# Nanobody substitutions against ribosomal silencing factor RsfS

The target is ribosomal silencing factor RsfS from Clostridia: MESNQNLAEEIGRLIDSKKGDDIVILDLRGISSVADYFVIASGNSDRQVVAIADHVEDELAKHGIYSKYKDGMKTGRWVVIDYHDILVHIFHKEERDYYNLERLWNDAKKIVLTVDSKGSIHYN

The starting nanobody, numbered sequentially along its chain, is: QVQLVESGGGLVQPRGSLRLSCAASGFTSEIKIMSWYRQAPGKEREMVSTIILPTGVANYSDSVKGRFTISRDNAKNTVYLHMNSLKPEDTAVYYCNAQLFGEEPWGQGTQVTVSS

A model of the two together, with the target as the first chain:
Amino acid sequence: MESNQNLAEEIGRLIDSKKGDDIVILDLRGISSVADYFVIASGNSDRQVVAIADHVEDELAKHGIYSKYKDGMKTGRWVVIDYHDILVHIFHKEERDYYNLERLWNDAKKIVLTVDSKGSIHYN
Amino acid sequence: QVQLVESGGGLVQPRGSLRLSCAASGFTSEIKIMSWYRQAPGKEREMVSTIILPTGVANYSDSVKGRFTISRDNAKNTVYLHMNSLKPEDTAVYYCNAQLFGEEPWGQGTQVTVSS
């Protein structure tokens, strides 16, 4: 429970280190039986989206954490990485606005994640 | 380029069950999200359920949580709405919707009537 929240936050930090924008964590506990968290972020280009996704996977693999499933890498428009209880969504900014998962899951607690210059995570 | 056909609507008694189907055809490989909406007489169209096709993760409106289930069969490009414990308030035309970037096709709708 807390370890999945910590992992979601670490994924957010990894996304930020590759200049991902608008990093949000949705808490789905009590809403979904499939996942505990969404981690949602934006990239400014399809190449940046793919680079962010690769970075997240490469860094987590160093700690023995591997995705179950991945979709969208060929286009770089909406990449989904499935870490069982955590689903990572990295969008090109245009597709994030279009699909608007935050509106579709507006019943979830939304945590806006900010990483300062020292690497510390701040919420809301 | 994407066409949606709903089926499975009908007349059912309260506390009964129905399964709606929405079959997608055409250029379906780009569909990322499919949803069910409904519109009762004199009311605005409202979201009932949505599903992210690659993952199967779904959400529901509060009015149907615990009673309705959306599911997918990606091989058939079809989503289903399993409706249980139906109430007269569920009476509406049910519409299937698909989202792919730049295009949001709708089906023609299927009538569900729940009568005592």

Every structure and outcome here is a computed prediction, and none comes from measurement.

## CDR2 and its flanking loops

The starting nanobody serves as the reference until a variant improves on it. The first variant carries p.Thr55Ser in CDR2, where threonine rests against the target's Leu87. Once it is introduced, the nanobody becomes a weaker binder in the prediction. Serine only grazes the target's Tyr69 and Leu87, probably because it lacks threonine's methyl group. Thr55 stays.

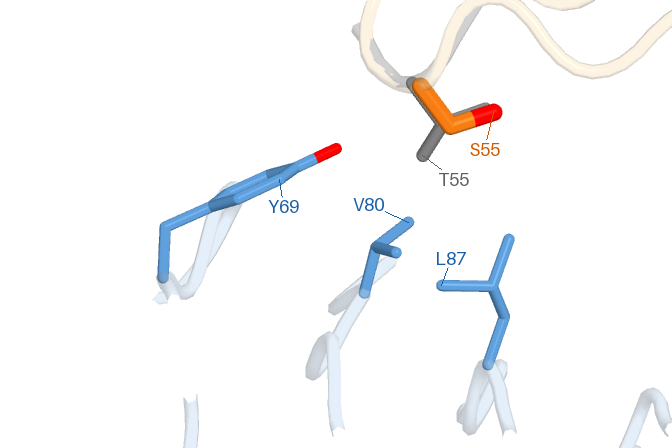
The p.Thr55Ser substitution beside Tyr69, Val80 and Leu87, with the old side chain gray, the new one orange and target residues blue. These views use one predicted model apiece and draw its polar contacts as dashes; the text counts only contacts that most of the models share.

Next, p.Ala58Lys in CDR2 is paired with p.Glu103Ala in CDR3. The alanine brushes the target's Trp105, and the glutamate's backbone hydrogen-bonds to the target's Tyr98. On this prediction, the pair would make binding much weaker. The model cannot place the nanobody reliably, so there are no new contacts to interpret and neither substitution can be singled out. Both are dropped.

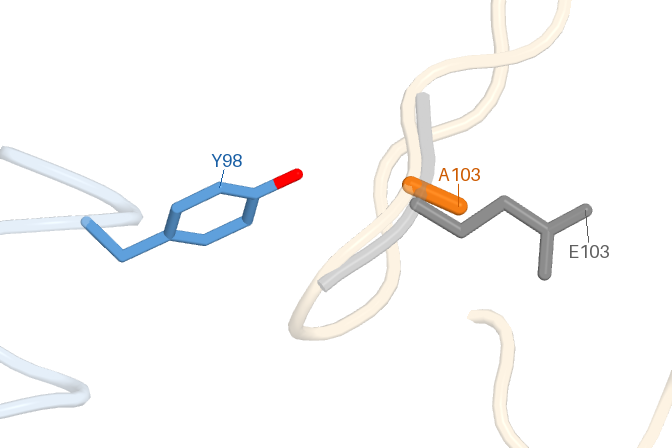
The p.Glu103Ala substitution with the target's Tyr98.

The substitution p.Asn59Phe replaces a CDR2 asparagine that lies against the target's Trp105 and hydrogen-bonds to its Asp107 and the backbone of its Leu104. Per the model, binding moves downward from the reference. The ring meets Leu104 and Trp105, but the hydrogen bonds disappear and binder Val57 loses the target's Leu87. Nonpolar contact seems a poor trade for the amide, and Asn59 remains.

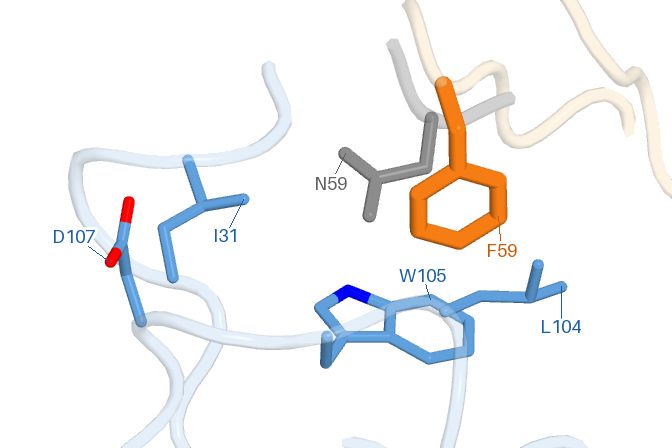
The p.Asn59Phe substitution among target residues Ile31, Leu104, Trp105 and Asp107.

In CDR3, p.Gly102Phe adds a ring where glycine skims the target's Tyr98. Relative to the reference, the predicted interaction is neither stronger nor weaker. The ring finds no consistent partner. Binder Pro54 and Gln99 pick up the target's Tyr69 and Tyr98, respectively, while binder Phe101 loses its packing against the target's Glu94 and Tyr98. These shifts may cancel, and the glycine is kept.

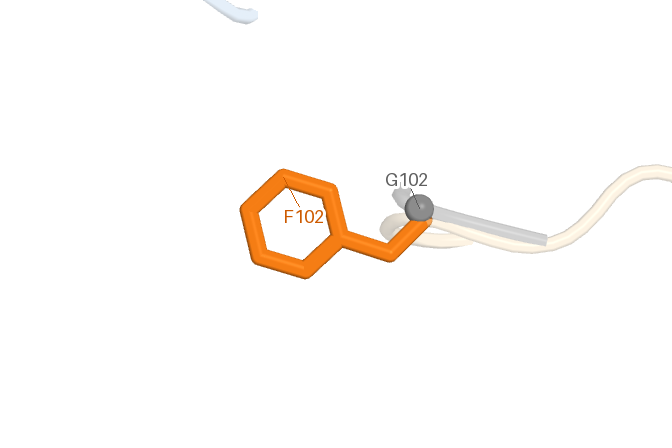
The p.Gly102Phe substitution, with no target residue near enough to draw.

## The hydrophobic surface around target Trp78 and Trp105

Another variant combines p.Ile33Ala in CDR1 with p.Glu103Ile. Ile33 nestles against the target's Trp78, Tyr99 and Leu104, while binder Glu103 makes its backbone bond to the target's Tyr98. With both substitutions, the nanobody is predicted to grip the target far worse. No dependable binding arrangement emerges. Removing most of Ile33 could leave a hollow in a hydrophobic patch, though the pairing leaves the cause open. Neither is retained.

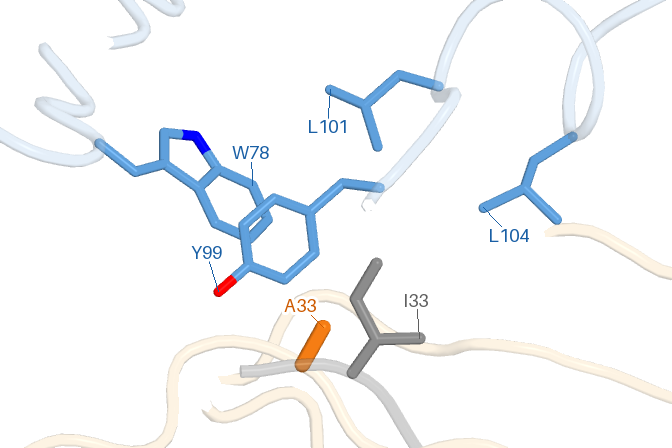
The p.Ile33Ala substitution with target residues Trp78, Tyr99, Leu101 and Leu104.

The milder p.Ile33Val comes with p.Asn59Leu, altering both that hydrophobic contact and the asparagine's hydrogen bonds to the target's Leu104 and Asp107. Think of the pair as a large downgrade to predicted binding. Valine keeps the target's Trp78 and Tyr99 but misses Leu104, and leucine lies against Leu104 and Trp105 without hydrogen bonding. Binder Lys32 also leaves the target's Tyr99, and framework Lys65 loses its salt bridge to the target's Asp107. Both substitutions may contribute, and the reference stands.

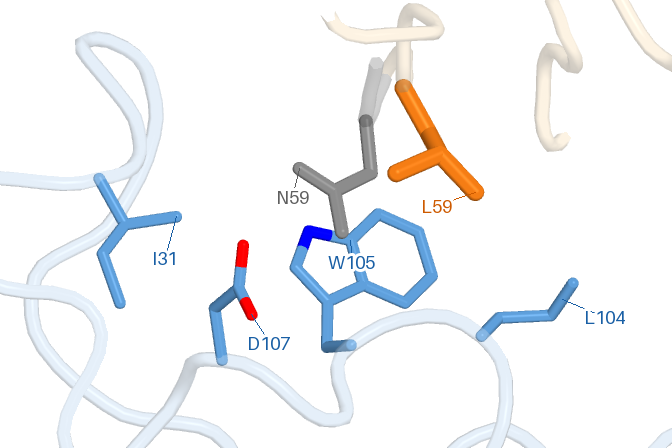
The p.Asn59Leu substitution near the target's Ile31, Leu104, Trp105 and Asp107.

Next come p.Thr50Asn in CDR2 and p.Leu100Tyr in CDR3. The threonine leans on the target's Trp105, and the leucine's backbone hydrogen-bonds to the target's Tyr98. Once both are introduced, the modelled nanobody becomes a much weaker binder. Tyr100 preserves the backbone bond, but Asn50 only brushes the target's Leu104 and Trp105. Binder Lys32 and Ile33 lose the target's Tyr99, and binder Ile52 loses the target's Leu101. The hydrophobic center appears to loosen, through either substitution or both, and neither is kept.

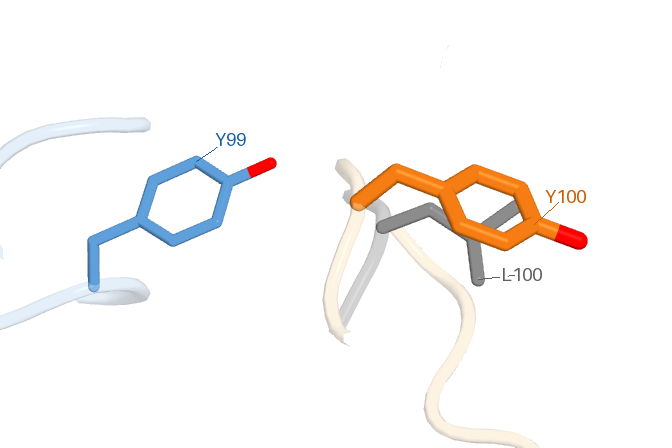
The p.Leu100Tyr substitution beside the target's Tyr99.

The substitution p.Ile52Val trims a CDR2 side chain seated among the target's Phe38, Trp78, Leu101 and Trp105. On this prediction, it would make binding weaker. Valine touches the tryptophans but no longer reaches Phe38 or Leu101. Binder Val57 also loses the target's Leu87, and binder Asn59 its bond to the target's Asp107. This pocket apparently needs isoleucine's extra carbon, so Ile52 stays.

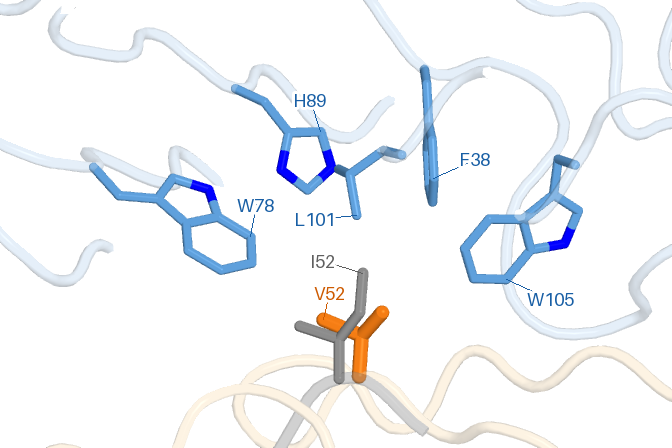
The p.Ile52Val substitution among target residues Phe38, Trp78, His89, Leu101 and Trp105.

## CDR3 at the target's Tyr98 helix, and neighboring contacts

With p.Leu100Arg, a positive charge replaces the leucine whose backbone bonds to the target's Tyr98. Per the model, binding moves upward from the reference. The backbone bond persists, and binder Gln99 gains contact with Tyr98. Arginine forms no salt bridge, so the contacts explain little, although its charge may suit a helix bearing the target's Glu94 and Glu95. This variant becomes the reference.

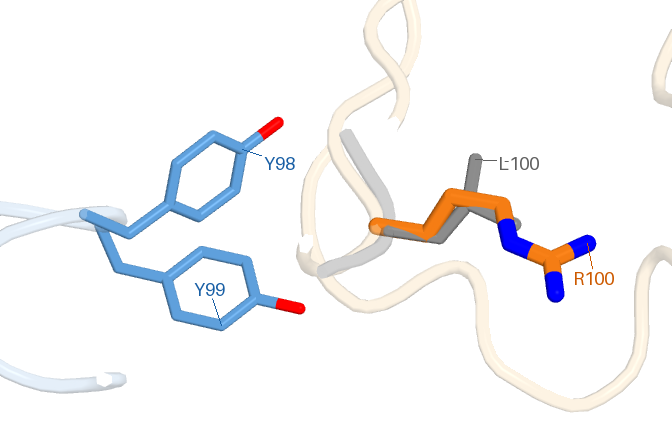
The p.Leu100Arg substitution with the target's Tyr98 and Tyr99.

On that background, p.Ala58Phe and p.Gln99Phe put rings in place of the alanine skimming the target's Trp105 and the CDR3 glutamine lying against its Tyr98 and Tyr99. Relative to the reference, the pair makes the computed interaction much weaker. The nanobody has no trustworthy placement on the target. Crowding at either site is plausible but cannot be confirmed, and both substitutions are discarded.

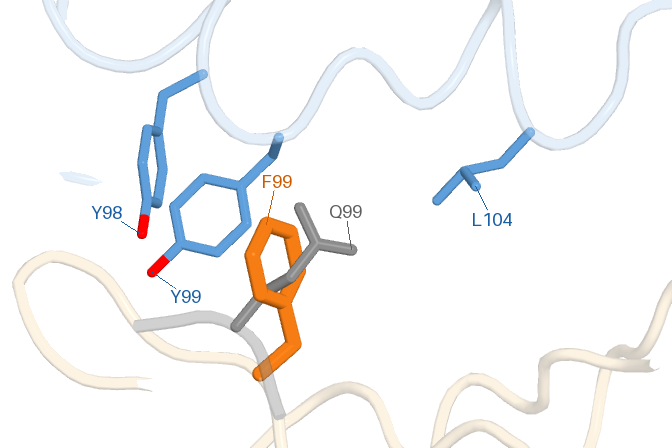
The p.Gln99Phe substitution near target residues Tyr98, Tyr99 and Leu104.

The following variant joins p.Arg100Lys and p.Phe101Trp. Binder Arg100 bonds through its backbone to the target's Tyr98. Binder Phe101 covers the target's Glu94, Glu95 and Tyr98, and its backbone bonds to the target's Tyr99. With this pair, the nanobody is expected to grip the target about the same. All those contacts survive, suggesting that a positive residue followed by an aromatic one serves in either form. The reference is unchanged.

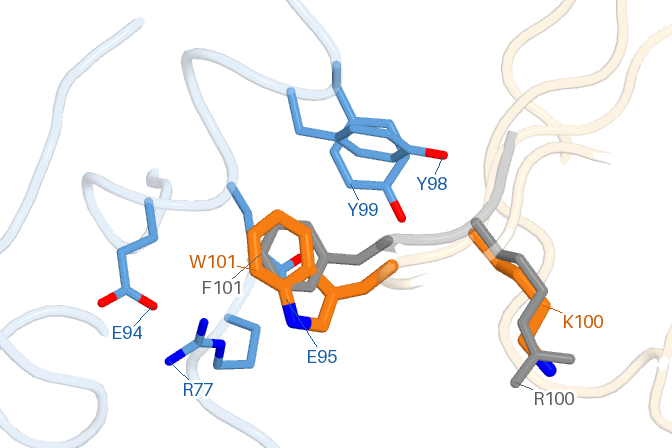
The p.Phe101Trp and p.Arg100Lys substitutions with the target's Arg77, Glu94, Glu95, Tyr98 and Tyr99.

Back in CDR2, p.Ile52Glu puts a carboxylate where isoleucine meets the target's Phe38, Trp78, Leu101 and Trp105. Think of it as a large downgrade to modelled binding. Glutamate hydrogen-bonds to the target's His89 but gives up the hydrophobic packing. Binder Thr50 gains the target's Leu104, yet binder Ile33 loses it, and both Lys32 and Ile33 leave the target's Tyr99. The new bond probably cannot repay the cost of burying a charge, and Ile52 remains.

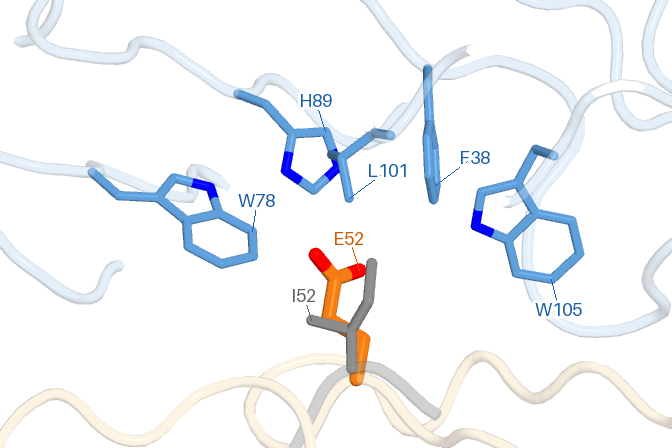
The p.Ile52Glu substitution amid the target's Phe38, Trp78, His89, Leu101 and Trp105.

In CDR1, p.Glu30Asp shortens an acidic residue that just grazes the target's Tyr99. Once it is introduced, the nanobody is predicted to be neither a tighter nor a weaker binder. Aspartate makes the same marginal contact with the same charge, as might be expected at the rim of an interface. Glu30 is left in place.

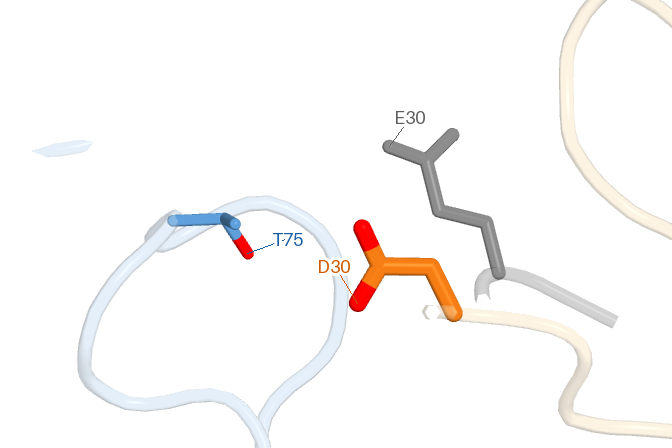
The p.Glu30Asp substitution with the target's Thr75.

Then p.Val57Ala in CDR2 accompanies p.Gln99Met. The valine touches the target's Val34, Phe38 and Leu87, and the glutamine rests against its Tyr98 and Tyr99. On this prediction, the pair would make binding stronger. Alanine retains only Phe38, while methionine keeps both tyrosines. A flexible, nonpolar chain may suit those rings better than an amide, or the smaller alanine may let CDR2 settle, but the effects cannot be separated. Both enter the new reference.

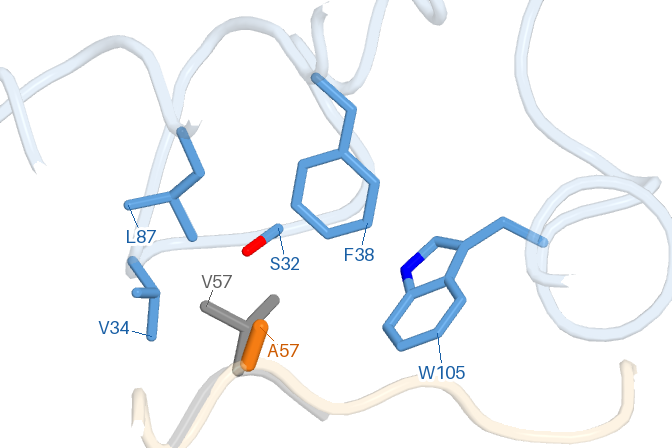
The p.Val57Ala substitution among target residues Ser32, Val34, Phe38, Leu87 and Trp105.

The substitution p.Glu103Phe changes only the CDR3 glutamate whose backbone bonds to the target's Tyr98. Per the model, binding moves neither up nor down from the reference. Phenylalanine merely brushes Tyr98, and the bond is gone. That bond therefore seems dispensable here, which hints that the earlier pairs involving this position suffered from their other substitutions. Glu103 stays.

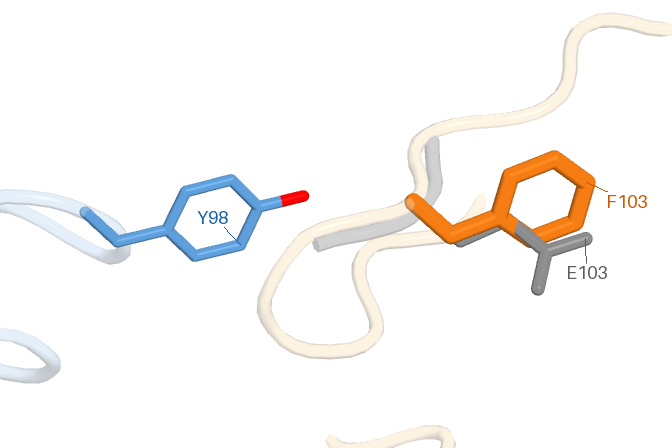
The p.Glu103Phe substitution beside the target's Tyr98.

## CDR2 against the target's strands and Asp107 loop

The substitution p.Thr55Ser returns on the current reference, where threonine touches the target's Val80 as well as Leu87. Relative to that reference, it makes the predicted interaction weaker. Serine is left with only a glancing contact to Leu87. The same result on two backgrounds supports a role for the methyl group against these aliphatic residues, and Thr55 is retained.

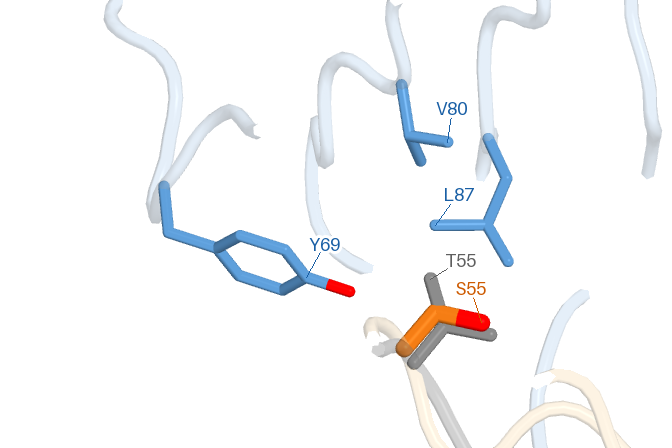
The p.Thr55Ser substitution near the target's Tyr69, Val80 and Leu87.

Next door, p.Pro54Arg replaces a proline that sits against the target's Asp71. With this substitution, the nanobody grips the target better in the model. Arginine runs along the target's Asp71, Trp78 and Val80, forms a salt bridge with Asp71 and hydrogen-bonds to the backbone of Trp78. Binder Lys32 gives up its own bridge to Asp71. The exchange likely pays because arginine adds packing and a hydrogen bond while still pairing the charge. This variant becomes the reference.

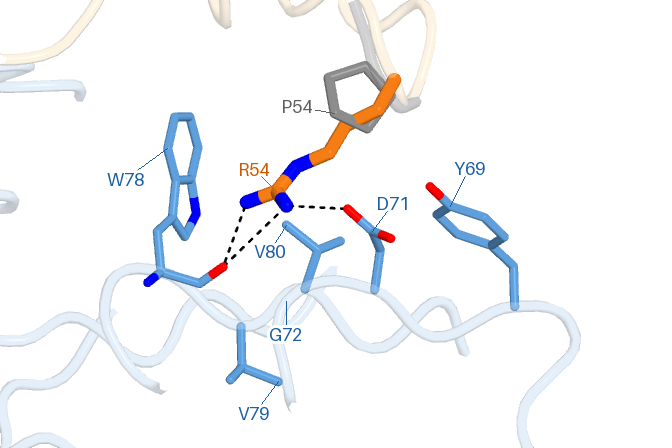
The p.Pro54Arg substitution with target residues Tyr69, Asp71, Gly72, Trp78, Val79 and Val80.

Also in CDR2, p.Gly56Leu is combined with p.Asn59Trp. The glycine skims the target's Val34, while the asparagine touches its Trp105 and bonds to its Leu104 backbone and Asp107. Think of this pair as a large downgrade to computed binding. Leucine still only skims Val34. Tryptophan lies against Leu104 and Trp105 and keeps the backbone bond, but not the bond to Asp107. Framework Met47 gains the target's Leu104, while binder Ile33, Thr50 and Arg54 lose the target's Leu104, Trp105 and Val80, respectively. Added bulk or lost glycine flexibility may shift the loop, and neither substitution is kept.

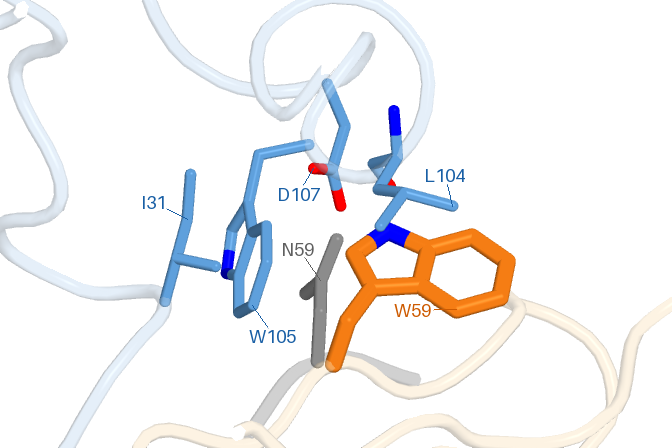
The p.Asn59Trp substitution among the target's Ile31, Leu104, Trp105 and Asp107.

## What RsfS asks of a binder

The best design carries p.Pro54Arg, p.Val57Ala, p.Gln99Met and p.Leu100Arg. It is predicted to bind far better than the starting nanobody, with a confidently modelled interface.

Its sequence is: QVQLVESGGGLVQPRGSLRLSCAASGFTSEIKIMSWYRQAPGKEREMVSTIILRTGAANYSDSVKGRFTISRDNAKNTVYLHMNSLKPEDTAVYYCNAMRFGEEPWGQGTQVTVSS

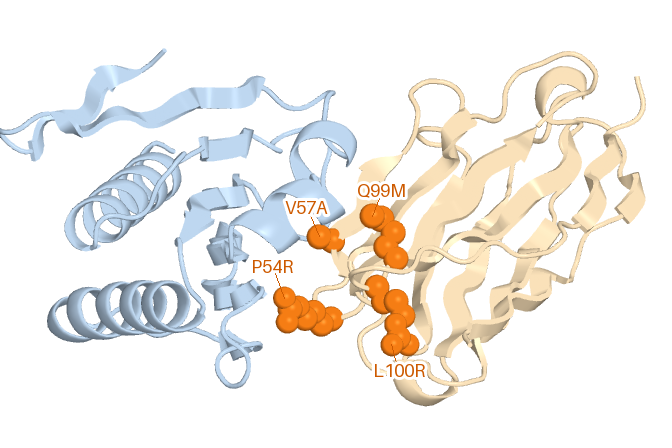
The whole final complex, with the target pale blue, the binder pale orange and side chains that differ from the start shown as orange spheres.

The predictions favor a well-filled hydrophobic center. Binder Ile52 fits among the target's Phe38, Trp78, Leu101 and Trp105, and shortening or charging it costs predicted affinity. Binder Ile33 and Thr50 extend that packing, although they are changed only in pairs. Threonine is preferred to serine at binder position 55, even though it is not among the final design's main contacts.

Around that center, the model favors specific polar partners: arginine at binder position 54 for the target's Asp71 and Trp78 backbone, and asparagine at 59 for its Asp107 and Leu104 backbone, with framework Lys65 also pairing with Asp107. Along the target's Tyr98 helix, the favored CDR3 has methionine at 99, supported only together with Ala57, then a positive residue at 100 and an aromatic at 101.

The predictions argue against trading binder Asn59 for a hydrophobic residue, and suggest caution with bulk at 56, 58 and 99, where the evidence comes from paired substitutions. The single substitutions tried at binder positions 30, 102 and 103 make little predicted difference.